A nanobody against an actinomycete SH3 domain-containing protein

The site on this SH3 domain-containing protein from Actinomycetes posed a problem of mixed chemistry. Its strands carried charged side chains of both signs, while its loops were rich in glycine and alanine and offered mostly backbone, interrupted by tyrosine rings. A binder had to cover this surface while compensating the polar groups it removed from water.

Target sequence: MKALWKKSAAAITLGAALSAAAAAAPAQAAVPKLSSTIKLCSSFPHNGYGGAVSYSDRASKCAQVYTDTTLNVRTGPGSGYSYAGYTLRAGQVYEFDCWTYGESVDGDNIWLKVYTAGGSRWVTDRYVYTGPNVTSIIGRC

Starting nanobody (VHH, 115 residues): QVQLVESGGALVQPGGSLRLSCAASGFTVSSVIMRWYRQAPGKEREWVAGMTAGEGETSYEDSVKGRFTISRDDARNTVYLQMNSLKPEDTAVYYCNVRLSGEYWGQGTQVTVSS

Here is the predicted structure of the unmutated complex.
């Protein structure tokens, strides 16, 4: 059905149109890895903070989301809690307030409270470059 | 010097509407996350609504979704909370909040919903 839909059309004679579509080369916006660990927000580039840059010269702790992963924001520490309606962007830096235990994701049961426009908002630690010492660098909620 | 001044709190009937304002100085409201909180007597302060920097994406506590709207006037450096279909359980002191080098709060504005 689907294979016949396009191949039987004379549209195949429009190979030039496909070359124009191929010119829309993928955005190679490779997001650089900035840090392997959670650290002072001021140690990151200003434009490296989250999609809504709310940080300035704060003493708060920040970490980068994995460069190849968007991260679902939840209303609690697990995928069983409601999706908050948005994600953290791949490779962006966010401020994290505290940690707690929650649903294990690939052997990581640490969940991070993230500073966003929402109230209590949470992401798994599994896809954040927080390093091995996150629980000693930020407090437990 | 960072300052937040809330205004617009009043006594209103159930089902009424009210618009709160948060006049900010010492920082630019469009460059930070702005939030509204409320505190009813004997209760902990609770998050109500928030708005991101830049594009101004909004987020709401479930009990106010569809009734409350956060907005921003960048020229006046002011954040608003439009409150419609008010209920007695909305009675509280409302605070705006920003996080910079620390947490900053205004003095609050009293909203009372009562017949």
């Amino acid at each position: 059905m689907k294979a016949l839909w396009k191949k039987s059309a004379a549209a195949i004679t429009l190979g030039a149109a496909l070359s124009a579509a191929a010119a829309a080369a993928p955005a190679q916006a490779a997001v650089p890895k900035l840090s392997s660990t959670i650290k002072l927000c001021s140690s990151f580039p200003h434009n490296g903070y989250g999609g809504a840059v709310s940080y300035s010269d704060r003493a708060s702790k920040c970490a980068q989301v994995y460069t190849d992963t968007t991260l679902n924001v939840r209303t609690g520490p697990g995928s069983g809690y409601s999706y908050a309606g948005y994600t953290l962007r791949a490779g962006q830096v966010y401020e994290f307030d505290c940690w707690t235990y929650g649903e294990s994701v690939d052997g990581d049961n640490i969940w991070l409270k993230v500073y966003t426009a929402g109230g209590s908002r949470w992401v798994t630690d599994r896809y954040v470059y927080t390093g091995p010492n996150v629980t000693s660098i930020i407090g437990r909620c | 010097q960072v300052q937040l001044v809330e205004s617009g709190g009043a006594l209103v009937q159930p089902g009424g509407s009210l618009r709160l304002s948060c006049a900010a100085s010492g920082f630019t409201v469009s460059s930070v996350i702005m939030r509204w909180y409320r505190q009813a007597p004997g209760k902990e302060r609770e998050w109500v609504a928030g708005m991101t920097a830049g594009e101004g994406e909004t987020s709401y506590e479930d009990s106010v979704k569809g009734r409350f709207t956060i907005s921003r006037d960048d020229a006046r450096n002011t954040v608003y909370l439009q409150m419609n279909s008010l209920k007695p359980e909305d009675t509280a002191v409302y605070y705006c909040n920003v996080r910079l080098s620390g947490e900053y709060w205004g003095q609050g504005t009293q909203v009372t919903v009562s017949s």

All complexes were computer models, and every binding outcome was predicted from them rather than measured. Residues are numbered sequentially along each chain, without an antibody numbering scheme.

In the starting model, the binder gathered around the target loop running from Tyr115 to Gly119. Ile33 of CDR1 lay against Tyr115, Thr116 and Ala117, while Arg35 rested on Tyr115 and hydrogen-bonded to the backbone of Thr116 and Gly118. Framework Trp47 bonded to the Ala117 backbone and covered Ala117, Gly118, Gly119 and Arg121. Ser59 of CDR2 touched Ala117, and Arg99 of CDR3 formed salt bridges with Glu95 and Asp97 while leaning on Tyr115. Each design was built from and compared with the best so far, called the reference. All mutations were in the binder.

Design 1. Mutating serine 59 to alanine and arginine 99 to tyrosine was predicted to be severely damaging. Ala59 only grazed the target's Ala117. Tyr99 lay against Asp97, but the salt bridges and the contact with Tyr115 were gone. The binder shifted, its Ile33 gaining a backbone hydrogen bond to Tyr115 and its Arg35 slipping off that ring. Loss of the positive charge beside two carboxylates was a plausible cause, although the paired mutations could not be separated. The starting design remained the reference.

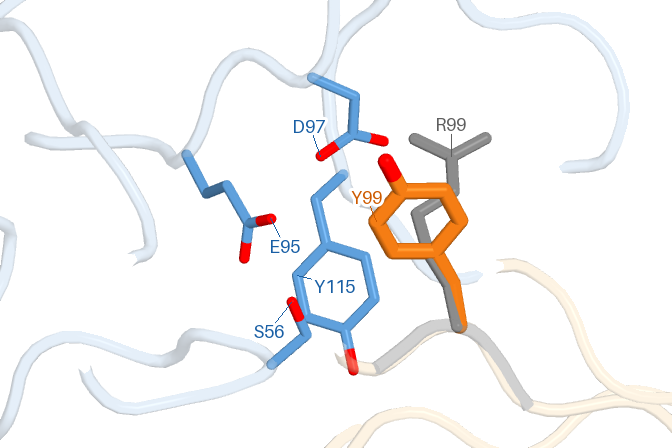
Arginine 99 to tyrosine, with the old binder laid onto the new pose, the old side chain in gray, the new one in orange, and target residues including Glu95, Asp97 and Tyr115 in blue. Dashes in these pictures mark polar contacts in a single prediction; the discussion ignores those that don't recur across predictions.

Design 2. With arginine 35 changed to lysine and leucine 100 to glycine, the modelled interface improved. Lys35 kept the hydrogen bonds to the target backbone at Thr116 and Gly118, as expected of another cationic donor, and packed against Ala117 instead of Tyr115. In CDR3, Leu100 had made no consistent contact, and Gly100 merely brushed the target's Ser56 and Asp57. The binder's Trp47 lost its contact with Arg121. These small exchanges did not reveal the source of the gain, and both mutations passed into the new reference.

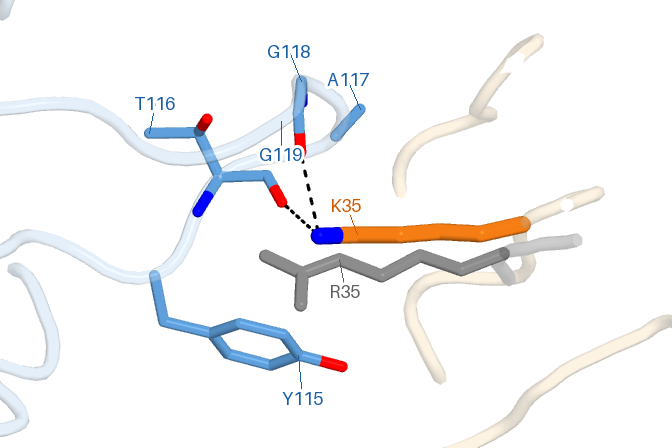
Arginine 35 to lysine, beside the target loop from Tyr115 to Gly119.

Design 3. The mutation of isoleucine 33 to leucine scored below the reference. Both isomers packed against the target's Tyr115, Thr116 and Ala117, so the contacts did not explain the decline. Isoleucine branches closer to the backbone and may have fitted the loop more snugly. Ile33 was retained.

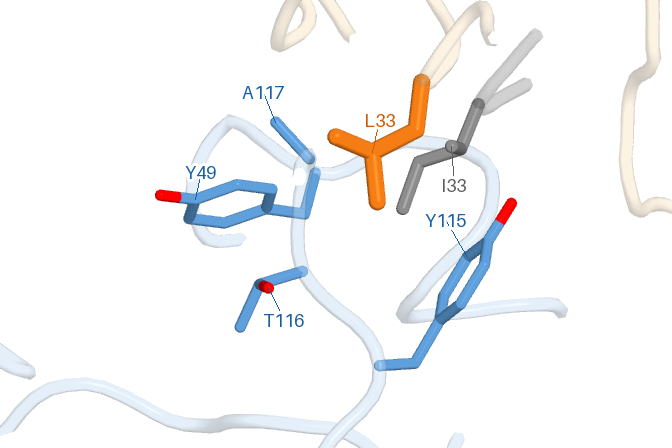
Isoleucine 33 to leucine, with target Tyr49, Tyr115, Thr116 and Ala117.

Design 4. When lysine 35 was returned to arginine and threonine 52 was changed to serine, the modelled interface deteriorated. Arg35 preserved the backbone hydrogen bonds and moved its packing from the target's Ala117 back to Tyr115. In CDR2, Ser52 made the same glancing contact with Ala117 as the threonine, despite lacking a methyl group. Neither mutation could be blamed individually, and neither was kept.

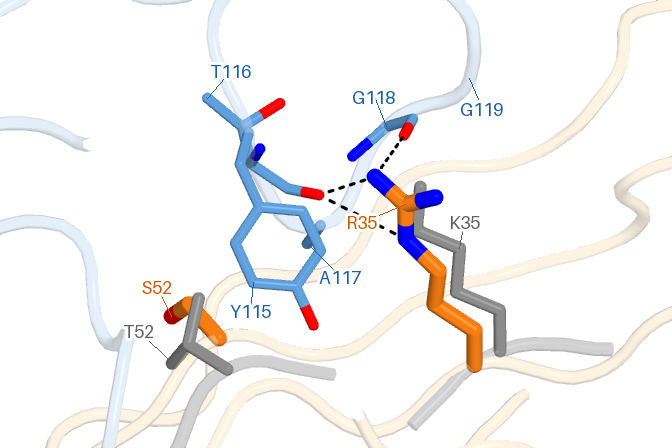
Lysine 35 to arginine and threonine 52 to serine, around target residues Tyr115 to Gly119.

Design 5. Valine 32 to phenylalanine, combined with isoleucine 33 to leucine, was predicted to be damaging. Val32 of CDR1 had scarcely reached the target's Ser54, whereas the larger Phe32 settled against Tyr55. Leu33 kept the same partners as isoleucine. Since leucine alone had already been unfavorable, the new aromatic contact evidently failed to offset it, but the effect of phenylalanine itself remained unknown. The reference was unchanged.

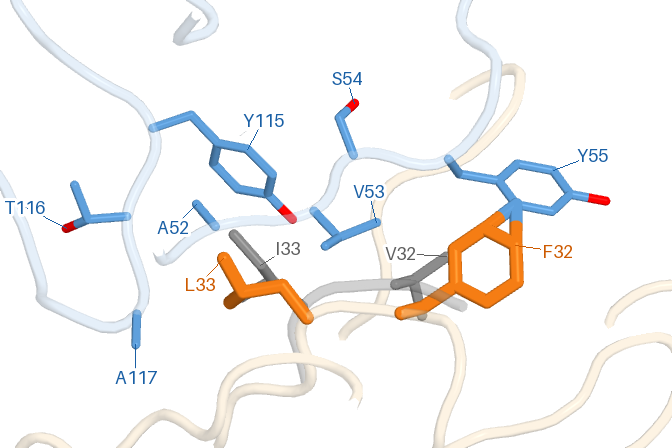
Valine 32 to phenylalanine and isoleucine 33 to leucine, with target Ser54, Tyr55 and Tyr115 to Ala117.

Design 6. Changing serine 59 to aspartate was predicted to be advantageous. The serine had simply rested on the target's Ala117. Asp59 formed a salt bridge with Arg121, hydrogen-bonded to Tyr86, and packed against Tyr86, Ala117 and Gly118. Nearby, the binder's Trp47 regained Arg121 and its Thr52 closed on Ala117, although Ile33 lost its contact with that alanine. A carboxylate can accept hydrogen bonds from both a guanidinium group and a phenolic hydroxyl, which probably explained its fit here. This design became the reference.

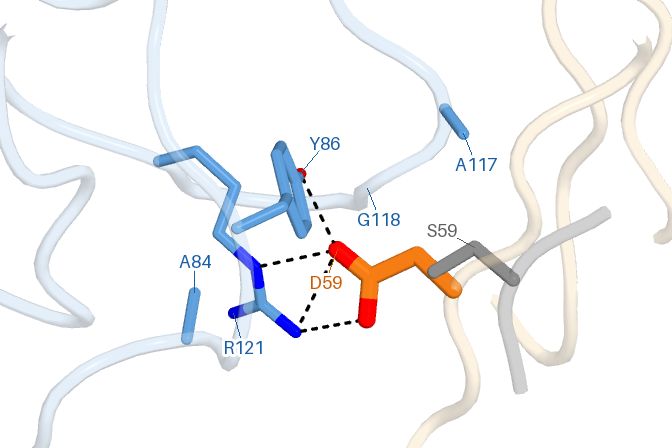
Serine 59 to aspartate, among target Tyr86, Ala117, Gly118 and Arg121.

Design 7. Arginine 99 to tyrosine, now made alone, scored far below the reference. The arginine had bridged the target's Glu95 and Asp97 and lain against Tyr115. With tyrosine, no reliable binding arrangement emerged, so new contacts could not be assigned. This mutation was therefore sufficient for a large predicted loss, presumably because a neutral ring could not balance the acidic pair. Arg99 stayed.

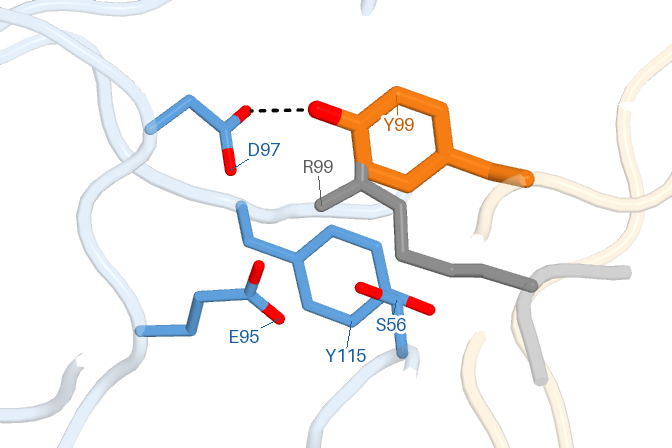
Arginine 99 to tyrosine, near target Ser56, Glu95, Asp97 and Tyr115.

Design 8. Lysine 35 to arginine was predicted to be tolerated, scoring about level with the reference. In this background Lys35 touched both Tyr115 and Ala117 of the target. Arg35 kept Tyr115 and the hydrogen bonds to Thr116 and Gly118, and the binder's Arg99 added packing against Glu95. Either cation thus seemed able to serve the loop backbone. That hinted that Gly100 had mattered in design 2 and Ser52 in design 4, although those designs lacked Asp59. The reference kept its lysine.

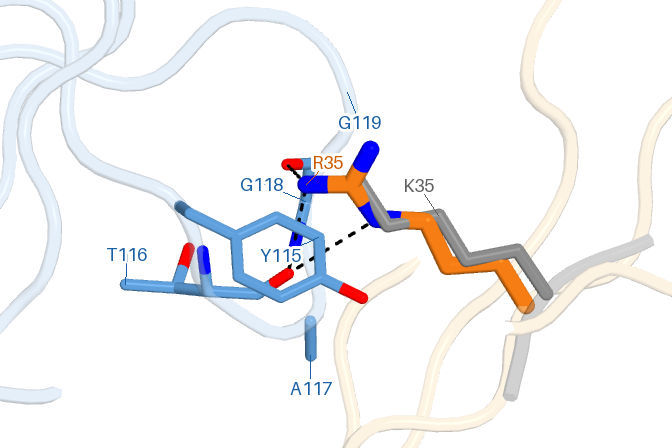
Lysine 35 to arginine, facing the target segment from Tyr115 to Gly119.

Design 9. The modelled interface deteriorated sharply when isoleucine 33 was changed to alanine and aspartate 59 to serine. The binder adopted a different pose. Where Ile33 had packed on the target's Tyr115 and Thr116, Ala33 only skimmed Gly107 and Asp108. Ser59 found no stable partner, and the links to Tyr86 and Arg121 disappeared. Removing nonpolar bulk and a charge together probably left too little to hold the original orientation, though their shares were unresolved. Both mutations were discarded.

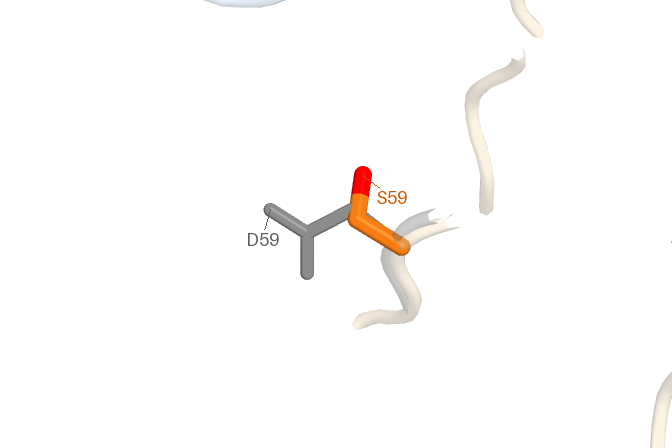
Aspartate 59 to serine, with the old binder laid onto the new pose and no target residue near enough to be drawn.

Design 10. Aspartate 59 to valine together with arginine 99 to histidine was predicted to be highly damaging. The model could not place this binder with confidence. Valine had no polar group to offer the target's Tyr86 and Arg121, and histidine, shorter than arginine and mostly uncharged at neutral pH, was an unlikely partner for Glu95 and Asp97. Either loss might have sufficed, and the reference stood.

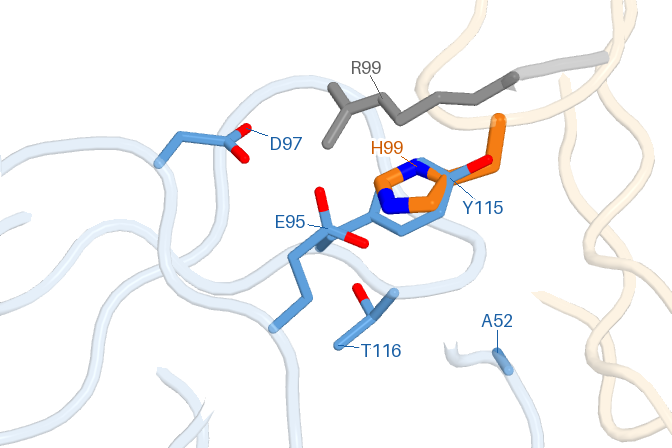
Arginine 99 to histidine, with the variant laid onto the earlier design's pose near target Glu95, Asp97 and Tyr115.

Design 11. A design changing alanine 53 to proline and glutamate 57 to proline, both in CDR2, scored above the reference. Pro53 stayed at the fringe of the target's Gly51, as the alanine had. Glu57 had hardly met Ala117, whereas Pro57 packed against Tyr86. Proline rings sit well on aromatic faces and also restrict the backbone, so added packing or a stiffer loop could have contributed. Neither proline was tested alone, and both were carried into the new reference.

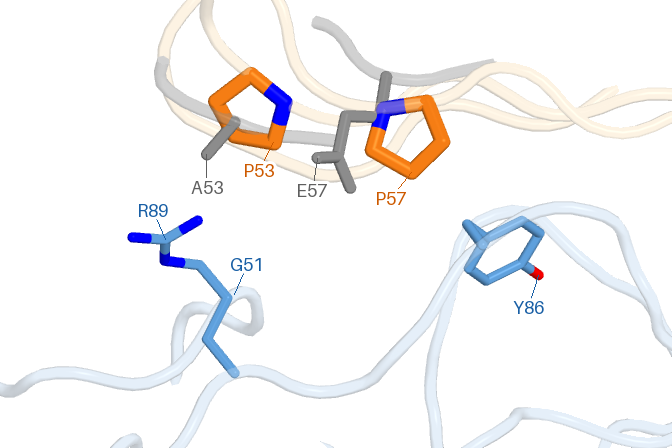
Alanine 53 to proline and glutamate 57 to proline, with target Gly51, Tyr86 and Arg89.

Design 12. Mutating glycine 50 to tyrosine and threonine 52 to tyrosine, also in CDR2, produced a design that scored far below the reference. Gly50 had lain just within reach of the target's Ala117, and Thr52 had packed against it. The variant yielded no dependable pose. The likeliest inference was that there was too little room for one or both rings where the binder approached this loop. The smaller residues were retained.

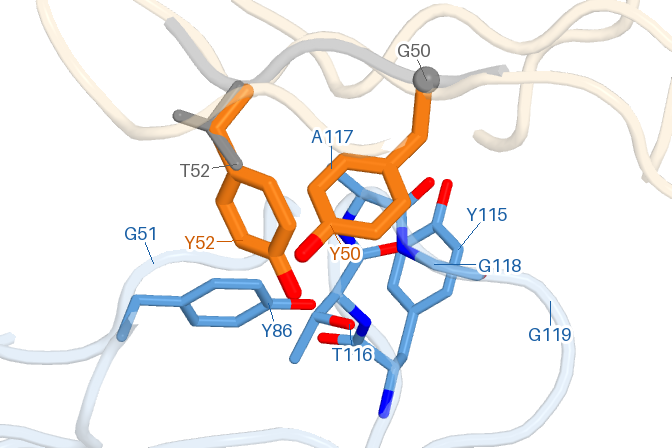
Glycine 50 to tyrosine and threonine 52 to tyrosine, with the variant laid onto the earlier design's pose beside target Tyr86 and Tyr115 to Gly119.

Design 13. Valine 32 to leucine was predicted to be tolerated, with no clear gain or loss. Val32 made only marginal contact with the target's Val53, while the longer leucine reached Tyr55, as phenylalanine had. Extra packing at this edge of the site apparently added little, and the reference kept valine.

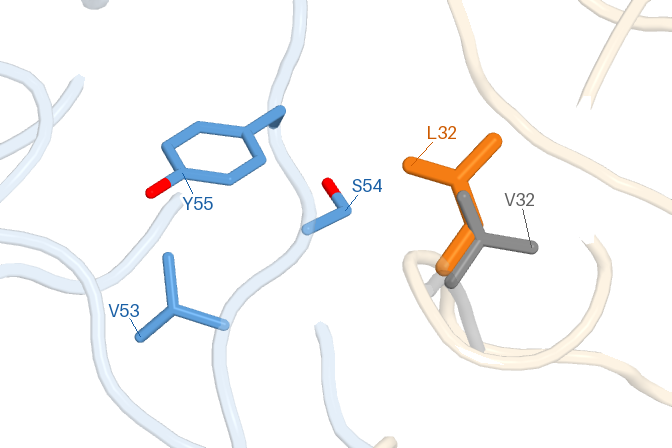
Valine 32 to leucine, next to target Val53, Ser54 and Tyr55.

Design 14. On mutation of arginine 99 to valine, the modelled interface deteriorated. The salt bridges to the target's Glu95 and Asp97 vanished, and the short side chain only lightly touched Tyr55 and Tyr115. The penalty was milder than with tyrosine in earlier backgrounds, perhaps because valine removed the charge without imposing a bulky ring. Arg99 was again kept.

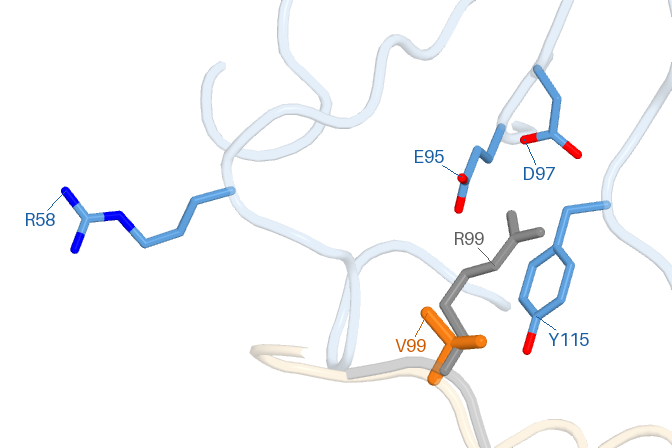
Arginine 99 to valine, with target Arg58, Glu95, Asp97 and Tyr115.

Design 15. Returning aspartate 59 to serine was predicted to be strongly damaging. Ser59 lost the salt bridge to the target's Arg121 and the hydrogen bond to Tyr86, keeping only faint contact with Ala117 and Gly118. The binder's Trp47 left Arg121 and its Thr52 loosened from Ala117, while Ile33 regained that alanine. This near mirror image of design 6 suggested that the carboxylate both made its own interactions and helped seat its neighbors. The mutation was not adopted.

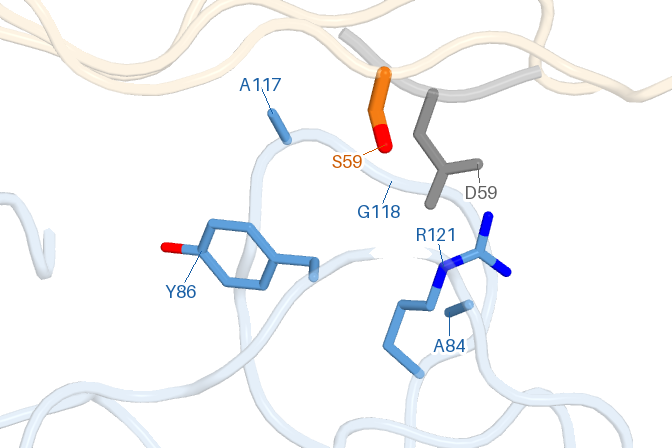
Aspartate 59 to serine, among target Ala84, Tyr86, Ala117, Gly118 and Arg121.

The best design overall was design 11, which carried Lys35, Pro53, Pro57, Asp59 and Gly100. It scored far above the starting nanobody, and its interface was predicted with confidence.

Final sequence: QVQLVESGGALVQPGGSLRLSCAASGFTVSSVIMKWYRQAPGKEREWVAGMTPGEGPTDYEDSVKGRFTISRDDARNTVYLQMNSLKPEDTAVYYCNVRGSGEYWGQGTQVTVSS

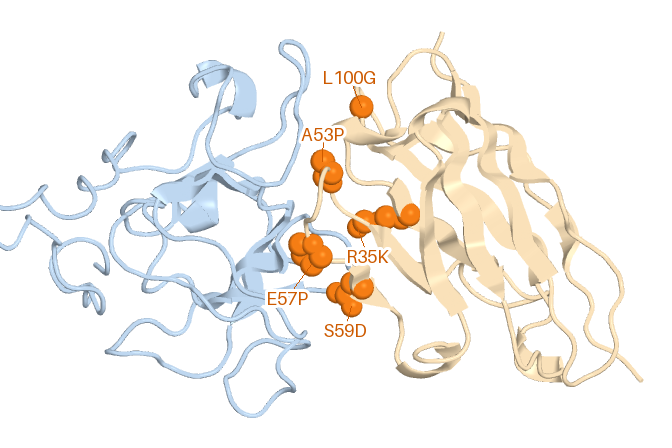
The whole final complex, with the target in pale blue, the binder in pale orange, and side chains that differ from the start as orange spheres.

The predictions favored a binder that gripped the target's Tyr115 to Gly119 loop and matched the charges on either side. The best-supported preferences were aspartate at binder position 59, facing Arg121 and Tyr86, and arginine at 99, facing Glu95 and Asp97. Along the loop, the models preferred isoleucine to leucine at 33 and accepted lysine or arginine at 35 as a donor to the backbone. Trp47 supplied packing and a backbone hydrogen bond, although it was never varied. Thr52 against Ala117 and Pro57 against Tyr86 completed the interface, with the prolines supported only as a pair and Gly100 only alongside Lys35. Enlarging residue 32 brought no evident benefit. What the predictions argued against was a neutral side chain at 59 or 99, and bulky rings at 50 and 52 together, where the binder lay close to the target loop.